# Side-chain changes in a minibinder against bacterial ribosomal protein bS18

Target, small ribosomal subunit protein bS18: MREFEGEGRGFGGSERGGRRRAKSLPADQFIDYKDAEFLKKFVTEQGRMLPQRLTGASAMQQREIKRAVRRARVLGLLP

Starting binder, 80 residues: SRLAEEFLRRIEAAGNAPPGERDELEDEVGASAVRELRRRGRPEAVRVIDEFIRALDSAPPPVRRSLLQVLPMLIDAFLQ

The two are predicted to dock like this:
């Protein structure tokens, strides 16, 4: 439980992780730059974007997440 | 207003930028606008949003596309 479930390593759920295998994001997953808790699941503690194979996102979703993370950062919603 | 004109000029520049640079430029302009309009107050923010919406009617397609990327950032900050 404690650990970085779904964040940085996981997706579609917990933010903790390291031992969860990537699950596919639902095709209709809404990606919202204002939802910092959701976005934290796709970046490491150092703030780097997880590679697509670890996020389980489609190529299009990966682009959307990357942009949402950048937008959240420039607005001060993410570190 | 003069503030709206300055931001619109930057959005126009973003819309005309190479595709690989456009997203970053749009997001930077949006964030700059949110920060400045927070200092200025909501009435001015609403006025700037209105000016951006009016600009959609006459904007060339690439500029219109960039306006549609920036506008949600302002709407979310000031009209939600």
């Amino acid at each position: 439980m404690r650990e970085f479930e779904g964040e940085g390593r996981g997706f579609g759920g917990s933010e903790r992780g390291g031992r969860r295998r990537a699950k596919s994001l639902p095709a209709d997953q809404f990606i919202d730059y204002k939802d910092a808790e959701f976005l934290k699941k796709f970046v490491t503690e150092q703030g780097r974007m997880l590679p697509q194979r670890l996020t389980g996102a489609s190529a299009m979703q990966q682009r959307e997440i990357k942009r949402a993370v950048r937008r959240a950062r420039v607005l001060g919603l993410l570190p | 207003s003069r503030l709206a004109e300055e931001f619109l000029r930057r959005i126009e520049a973003a819309g005309n930028a190479p595709p690989g640079e456009r997203d970053e430029l749009e997001d930077e302009v949006g964030a700059s606008a949110v920060r400045e309009l927070r200092r200025r107050g909501r009435p001015e923010a609403v006025r700037v949003i209105d000016e951006f919406i009016r600009a959609l009617d006459s904007a060339p397609p690439p500029v219109r596309r960039s306006l549609l990327q920036v506008l949600p950032m302002l709407i979310d900050a000031f009209l939600q």

The target site combined a helical stretch of arginines (Arg63, Arg67, Arg70 and Arg71) with the hydrophobic pair Val74 and Leu75 and the loop residues Tyr33 and Lys34. All structures and binding effects described here were computed, and none were measured.

In the starting binder, helix 2 formed salt bridges from Asp23, Glu26 and Asp27 to target Arg67, with Asp27 also reaching Arg71. On binder helix 4, Met73 lay against target Arg71 and Leu75, while Asp76 engaged the loop.

## The arginine-rich helix and neighbouring loop

The first design combined Gly30Glu and Gln69Val, and was predicted to strengthen binding greatly. Gly30 had made no lasting contact, whereas Glu30 formed salt bridges with target Arg70 and Arg71. Val69 gave up the glutamine's contacts with target Arg67 and met Arg71 through a backbone hydrogen bond. An extra carboxylate plausibly suited this basic surface, although the two contributions were not separated. Both changes were carried forward in the running best.

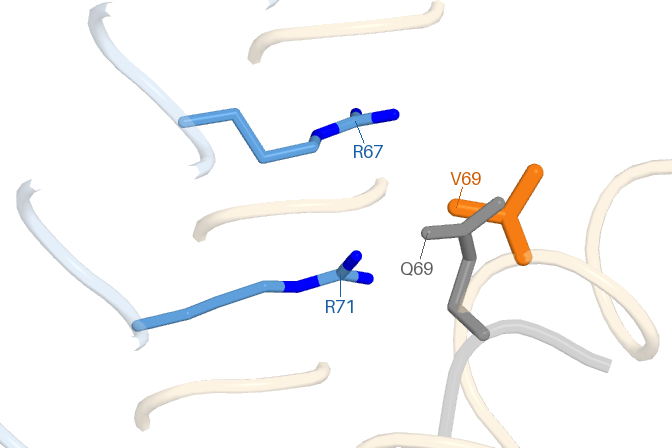
Gln69Val beside target Arg67 and Arg71, with the old side chain in gray, the new one in orange and target residues in blue. The close-ups each come from a single predicted structure, whose polar contacts are dashed; some don't hold up in repeat predictions, and the text doesn't count them.

With Asp27Glu and Glu30Met, the complex was expected to be less stable than with the running best. The longer Glu27 bridged to target Arg71 instead of Arg67 and Arg70, while Met30 rested against Arg71 but could not pair with its charge. Binder Glu26 also lost its salt bridge, though Glu24 gained one. Poorer charge pairing overall was a likely cause, and neither change was kept.

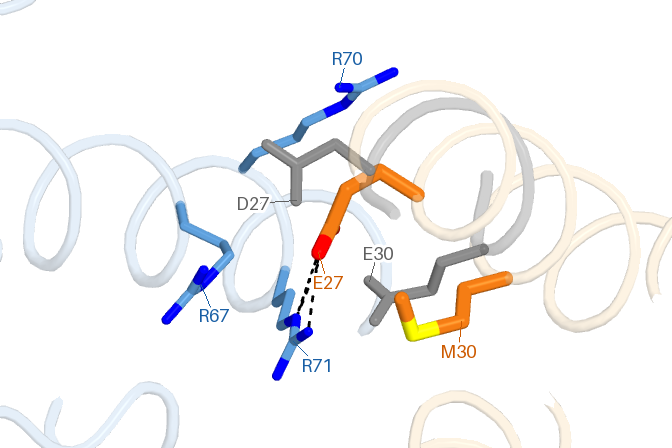
Asp27Glu and Glu30Met with target Arg67, Arg70 and Arg71.

Introduced together, Glu26Leu and Asp76Asn were a large setback for predicted binding. Glu26 had paired with target Arg67, and Asp76 had paired with target Lys34 while hydrogen-bonding to Tyr33. The variant could not be placed reliably on the target, perhaps because both contacting helices had lost a negative charge.

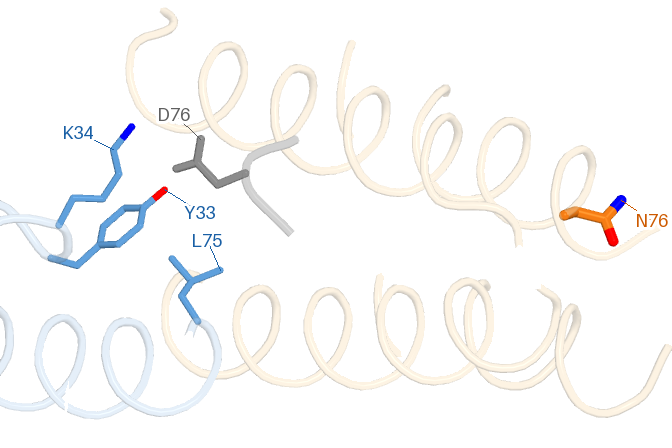
Asp76Asn, overlaid on the earlier pose, with target Tyr33, Lys34 and Leu75.

Pro72Tyr, on helix 4, weakened modelled binding. The proline's backbone hydrogen bond to target Tyr33 gave way to a glancing contact, and the one between binder Val69 and target Arg71 also disappeared. The larger ring may have shifted the helix without adding useful packing.

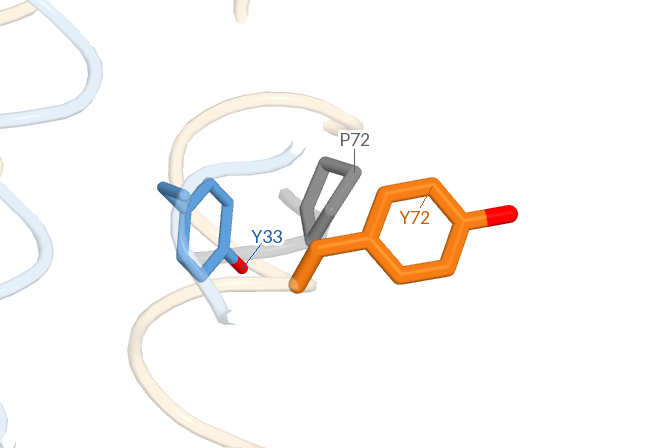
Pro72Tyr next to target Tyr33.

## The hydrophobic patch and its borders

A binder carrying Asp27Phe and Val34Glu was predicted to form a much less stable complex. No dependable binding geometry emerged. Phenylalanine could not replace the salt bridges from Asp27 to target Arg67 and Arg70, and glutamate put a charge where valine had grazed target Val74. Either mismatch could have been responsible.

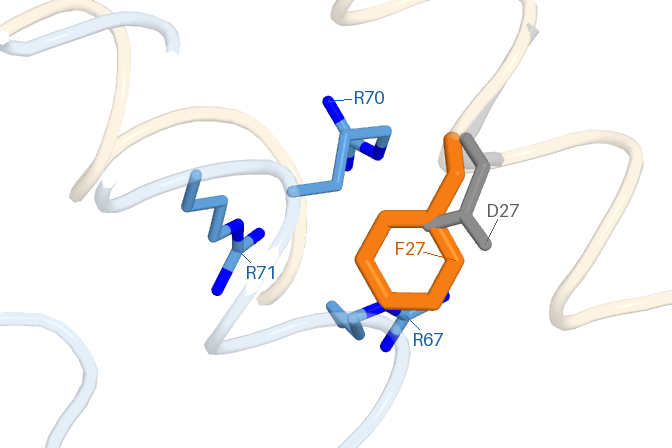
Asp27Phe, overlaid on the earlier pose, with target Arg67, Arg70 and Arg71.

In the next design, Val34Phe and Met73Glu were a major loss for computed binding, leaving the pose uncertain. Met73 had nestled among target Tyr33, Arg71, Val74 and Leu75. Burying a carboxylate there was probably costly despite the nearby arginine, although the bulk of binder Phe34 may also have interfered.

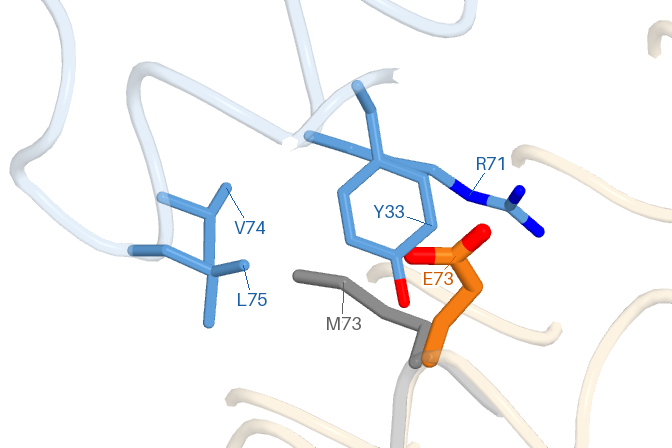
Met73Glu, overlaid on the earlier pose, amid target Tyr33, Arg71, Val74 and Leu75.

Asp23Gln with Asp76Ile sharply weakened predicted binding, and no trustworthy arrangement was found. Asp23 had paired with target Arg63 and Arg67, and Asp76 with target Lys34. The neutral replacements presumably released charge anchors at both ends of the site.

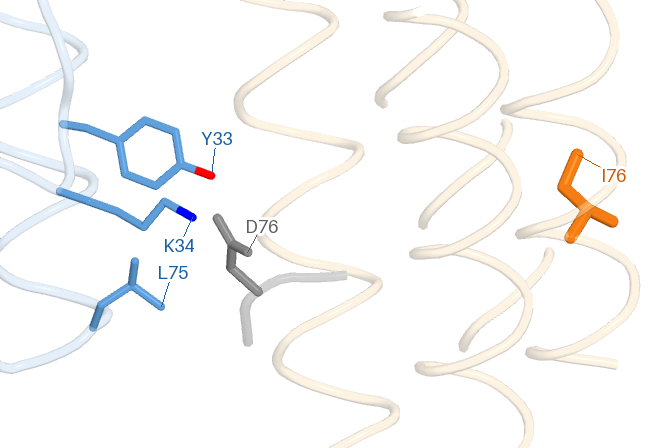
Asp76Ile, overlaid on the earlier pose, with target Tyr33, Lys34 and Leu75.

With Asp27Trp and Met73Ala, the complex was expected to be far less stable, and its geometry was unresolved. Tryptophan placed a bulky, uncharged ring where aspartate had paired with target arginines, while alanine was probably too short to reach the patch that methionine had covered.

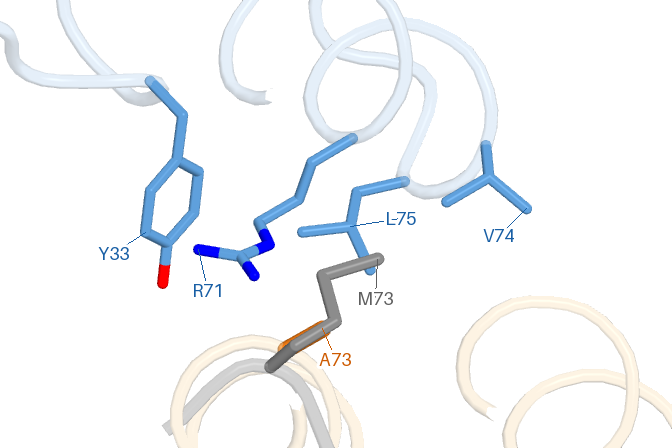
Met73Ala with target Tyr33, Arg71, Val74 and Leu75.

Added to the running best, Glu5Arg and Ala77Val were a setback for modelled binding. Position 5, on helix 1, made no persistent target contact in either form, and position 77 still only brushed target Leu75. Binder Pro72 and Asp76 each lost a contact with target Tyr33. Contacts at the changed positions did not explain the result, though added positive charge may have been unfavorable against so basic a target.

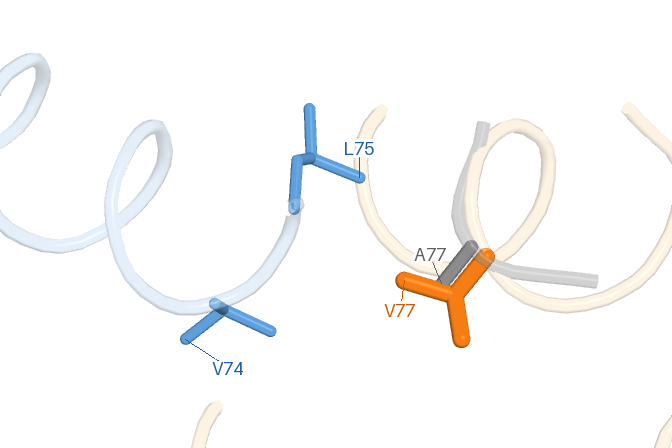
Ala77Val near target Val74 and Leu75.

## The binder's acidic positions

Glu30Lys alone was predicted to weaken binding severely, and the binder had no well-defined placement. Glu30 had bridged to target Arg70 and Arg71, so lysine likely turned attraction into repulsion.

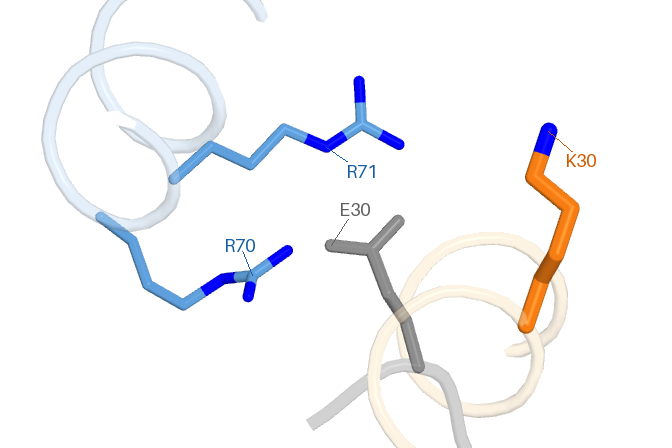
Glu30Lys, overlaid on the earlier pose, facing target Arg70 and Arg71.

When the binder acquired Asp23Val and Asp76Ile, the computed complex was much less stable and lacked a reliable structure. These branched hydrocarbons could reproduce neither the salt bridges to target Arg63, Arg67 and Lys34 nor the hydrogen bond to Tyr33, suggesting that hydrophobic bulk was a poor substitute.

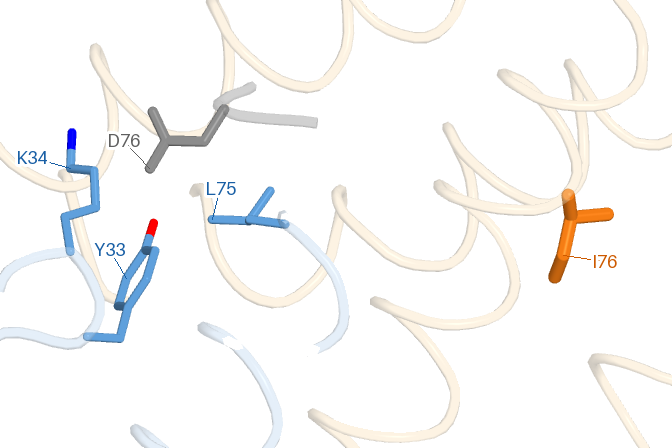
Asp76Ile, laid onto the earlier pose, beside target Tyr33, Lys34 and Leu75.

Made together, Glu30Ala and Met73Phe were a large predicted setback, with no convincing bound arrangement. Alanine removed the carboxylate facing target Arg70 and Arg71, while phenylalanine brought a rigid ring to the hydrophobic patch. This design alone could not show which change was responsible.

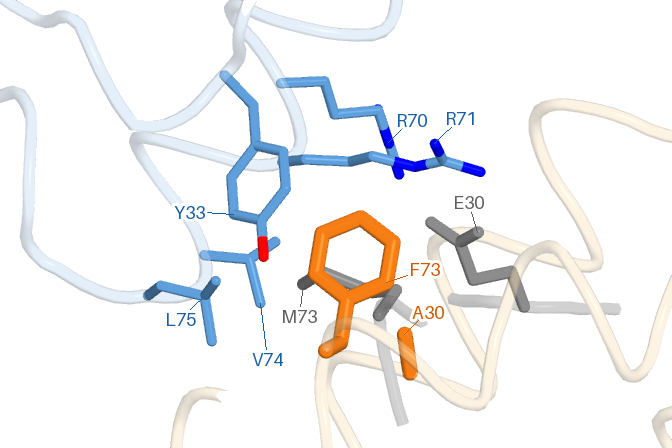
Met73Phe and Glu30Ala with target Tyr33, Arg70, Arg71, Val74 and Leu75.

Asp23Gln with Asp76Trp greatly weakened modelled binding, again leaving the pose in doubt. A large aromatic facing the target loop did not appear to compensate for the lost charges. Because Asp76 was never changed alone, its own contribution remained an inference.

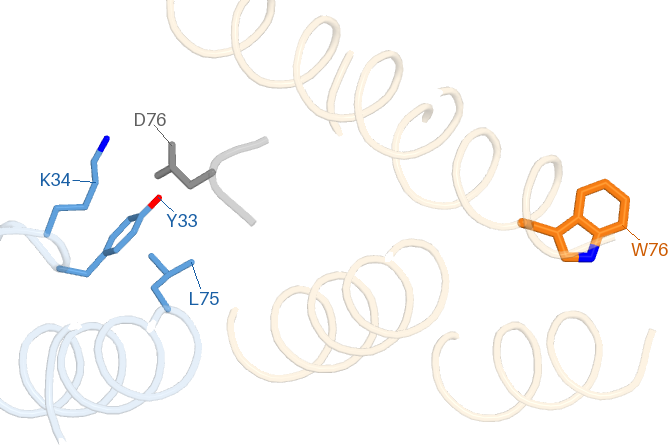
Asp76Trp, overlaid on the earlier pose, with target Tyr33, Lys34 and Leu75.

With Asp27Gln as the only change, the complex was expected to be far less stable, and its contacts could not be assigned. Glutamine can still form hydrogen bonds, but it is longer and neutral. The result suggested that the salt bridges to target Arg67 and Arg70 mattered and that polarity alone was insufficient.

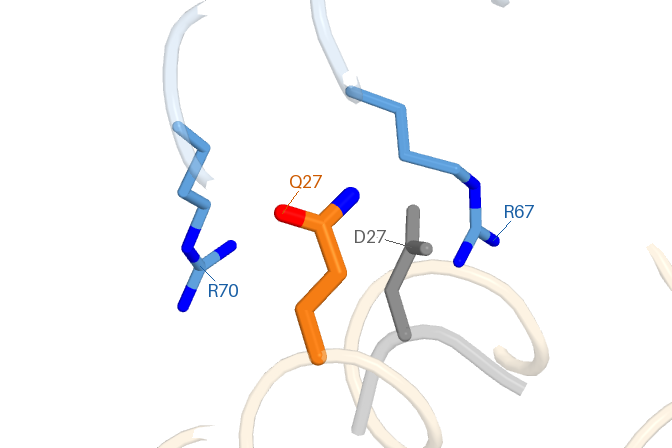
Asp27Gln beside target Arg67 and Arg70.

Introduced as a pair, Asp23Ser and Ala77Pro were a severe setback for computed binding and yielded no credible pose. Serine lacked the charge that had engaged target Arg63 and Arg67. Proline, which has no backbone amide hydrogen, may also have distorted binder helix 4.

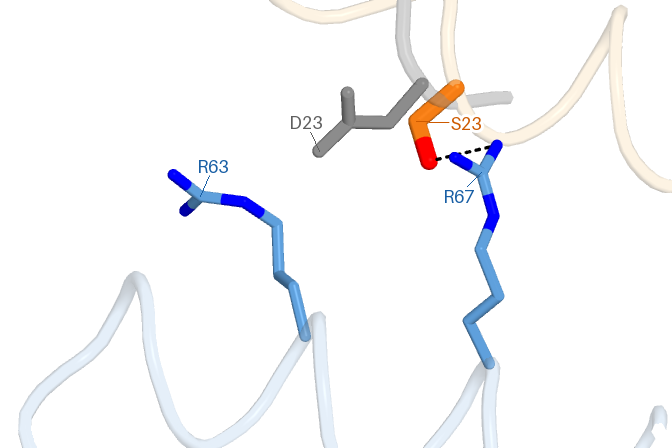
Asp23Ser beside target Arg63 and Arg67.

## Packing around target Val74 and Leu75

Met73Phe on its own strengthened predicted binding. The ring touched the same target residues as methionine (Tyr33, Arg71, Val74 and Leu75), perhaps filling the space more snugly. The gain came even though binder Pro72 lost its hydrogen bond to the target loop and Asp76 its packing there. This implicated Glu30Ala in the earlier loss with both changes. Phe73 joined Glu30 and Val69 in the running best.

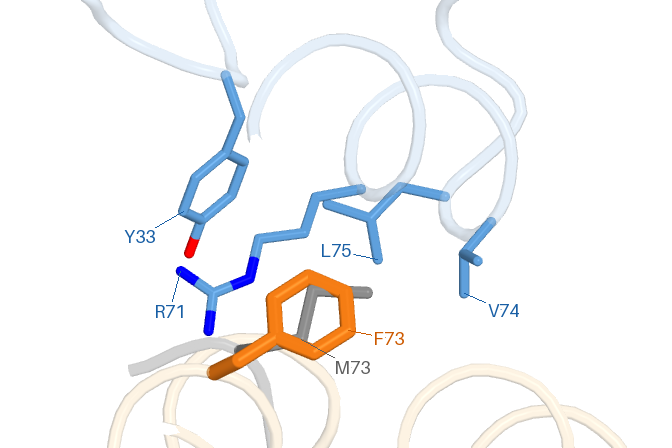
Met73Phe amid target Tyr33, Arg71, Val74 and Leu75.

With Val34Leu and Phe73Trp added, the modelled complex was much less stable. Leu34 still lay against target Val74, and Trp73 kept the phenylalanine's partners, while binder Arg38 lost its hydrogen bond to the Val74 backbone. These contacts hardly explained so large a drop, although one or both larger side chains may have crowded the interface. Neither was kept.

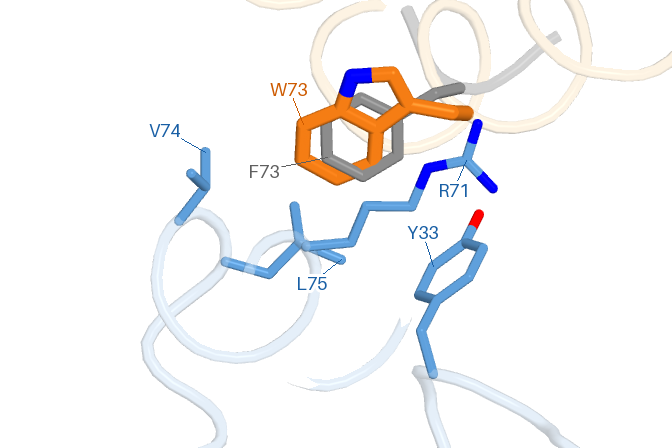
Phe73Trp amid target Tyr33, Arg71, Val74 and Leu75.

Introduced into the running best, Val29Ile and Ala77Val were an improvement for predicted binding, and both were retained. Val77 settled against target Leu75, which alanine had only skimmed, whereas position 29 made no consistent target contact before or after. Binder Val69 gained packing against target Arg67, while binder Arg38 and Phe73 lost their contacts with target Val74. Ala77Val had fared worse alongside Glu5Arg and Met73, so any benefit may have depended on context, or come indirectly from Ile29.

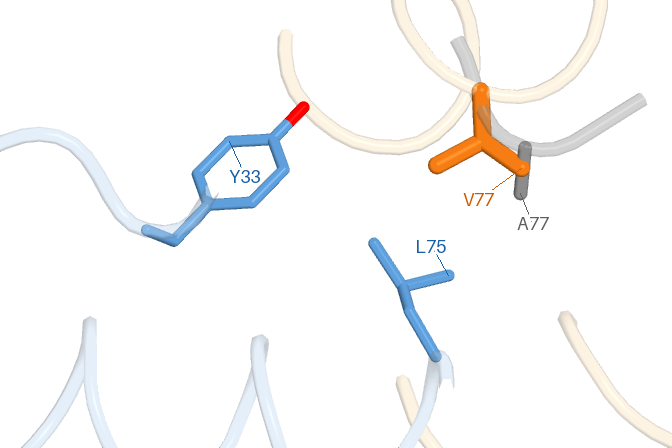
Ala77Val with target Tyr33 and Leu75.

## The whole interface

The best design carried Val29Ile, Gly30Glu, Gln69Val, Met73Phe and Ala77Val, and was predicted to bind far better than the starting binder.

Its sequence: SRLAEEFLRRIEAAGNAPPGERDELEDEIEASAVRELRRRGRPEAVRVIDEFIRALDSAPPPVRRSLLVVLPFLIDVFLQ

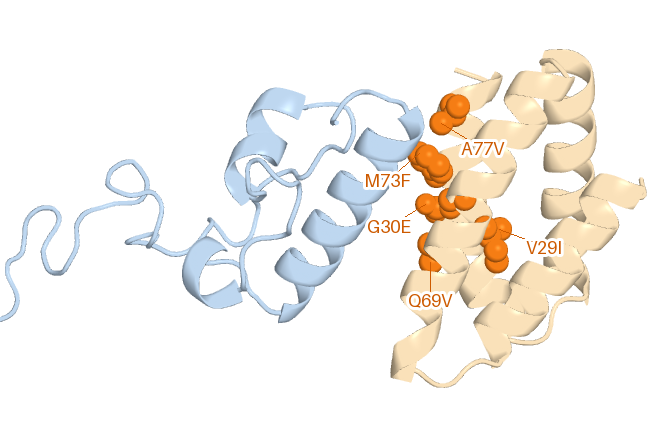
The final complex, with the target in pale blue, the binder in pale orange and side chains that differ from the start as orange spheres.

Against the target's arginines, the predictions favored an acidic face on binder helix 2, formed by Asp23, Glu24, Glu26, Asp27 and Glu30. Single changes gave the clearest support for the carboxylates at positions 27 and 30. On helix 4, they favored keeping Asp76 opposite target Tyr33 and Lys34.

At the hydrophobic patch, the predictions favored phenylalanine at binder position 73, accompanied by valines at 34, 69 and 77, although the valines' individual roles were not isolated. They disfavored neutralizing or reversing the interface acids and placing tyrosine at 72. On the evidence of paired changes only, they also argued against a charged, very small or oversized residue at 73, a charged or larger one at 34, and proline at 77.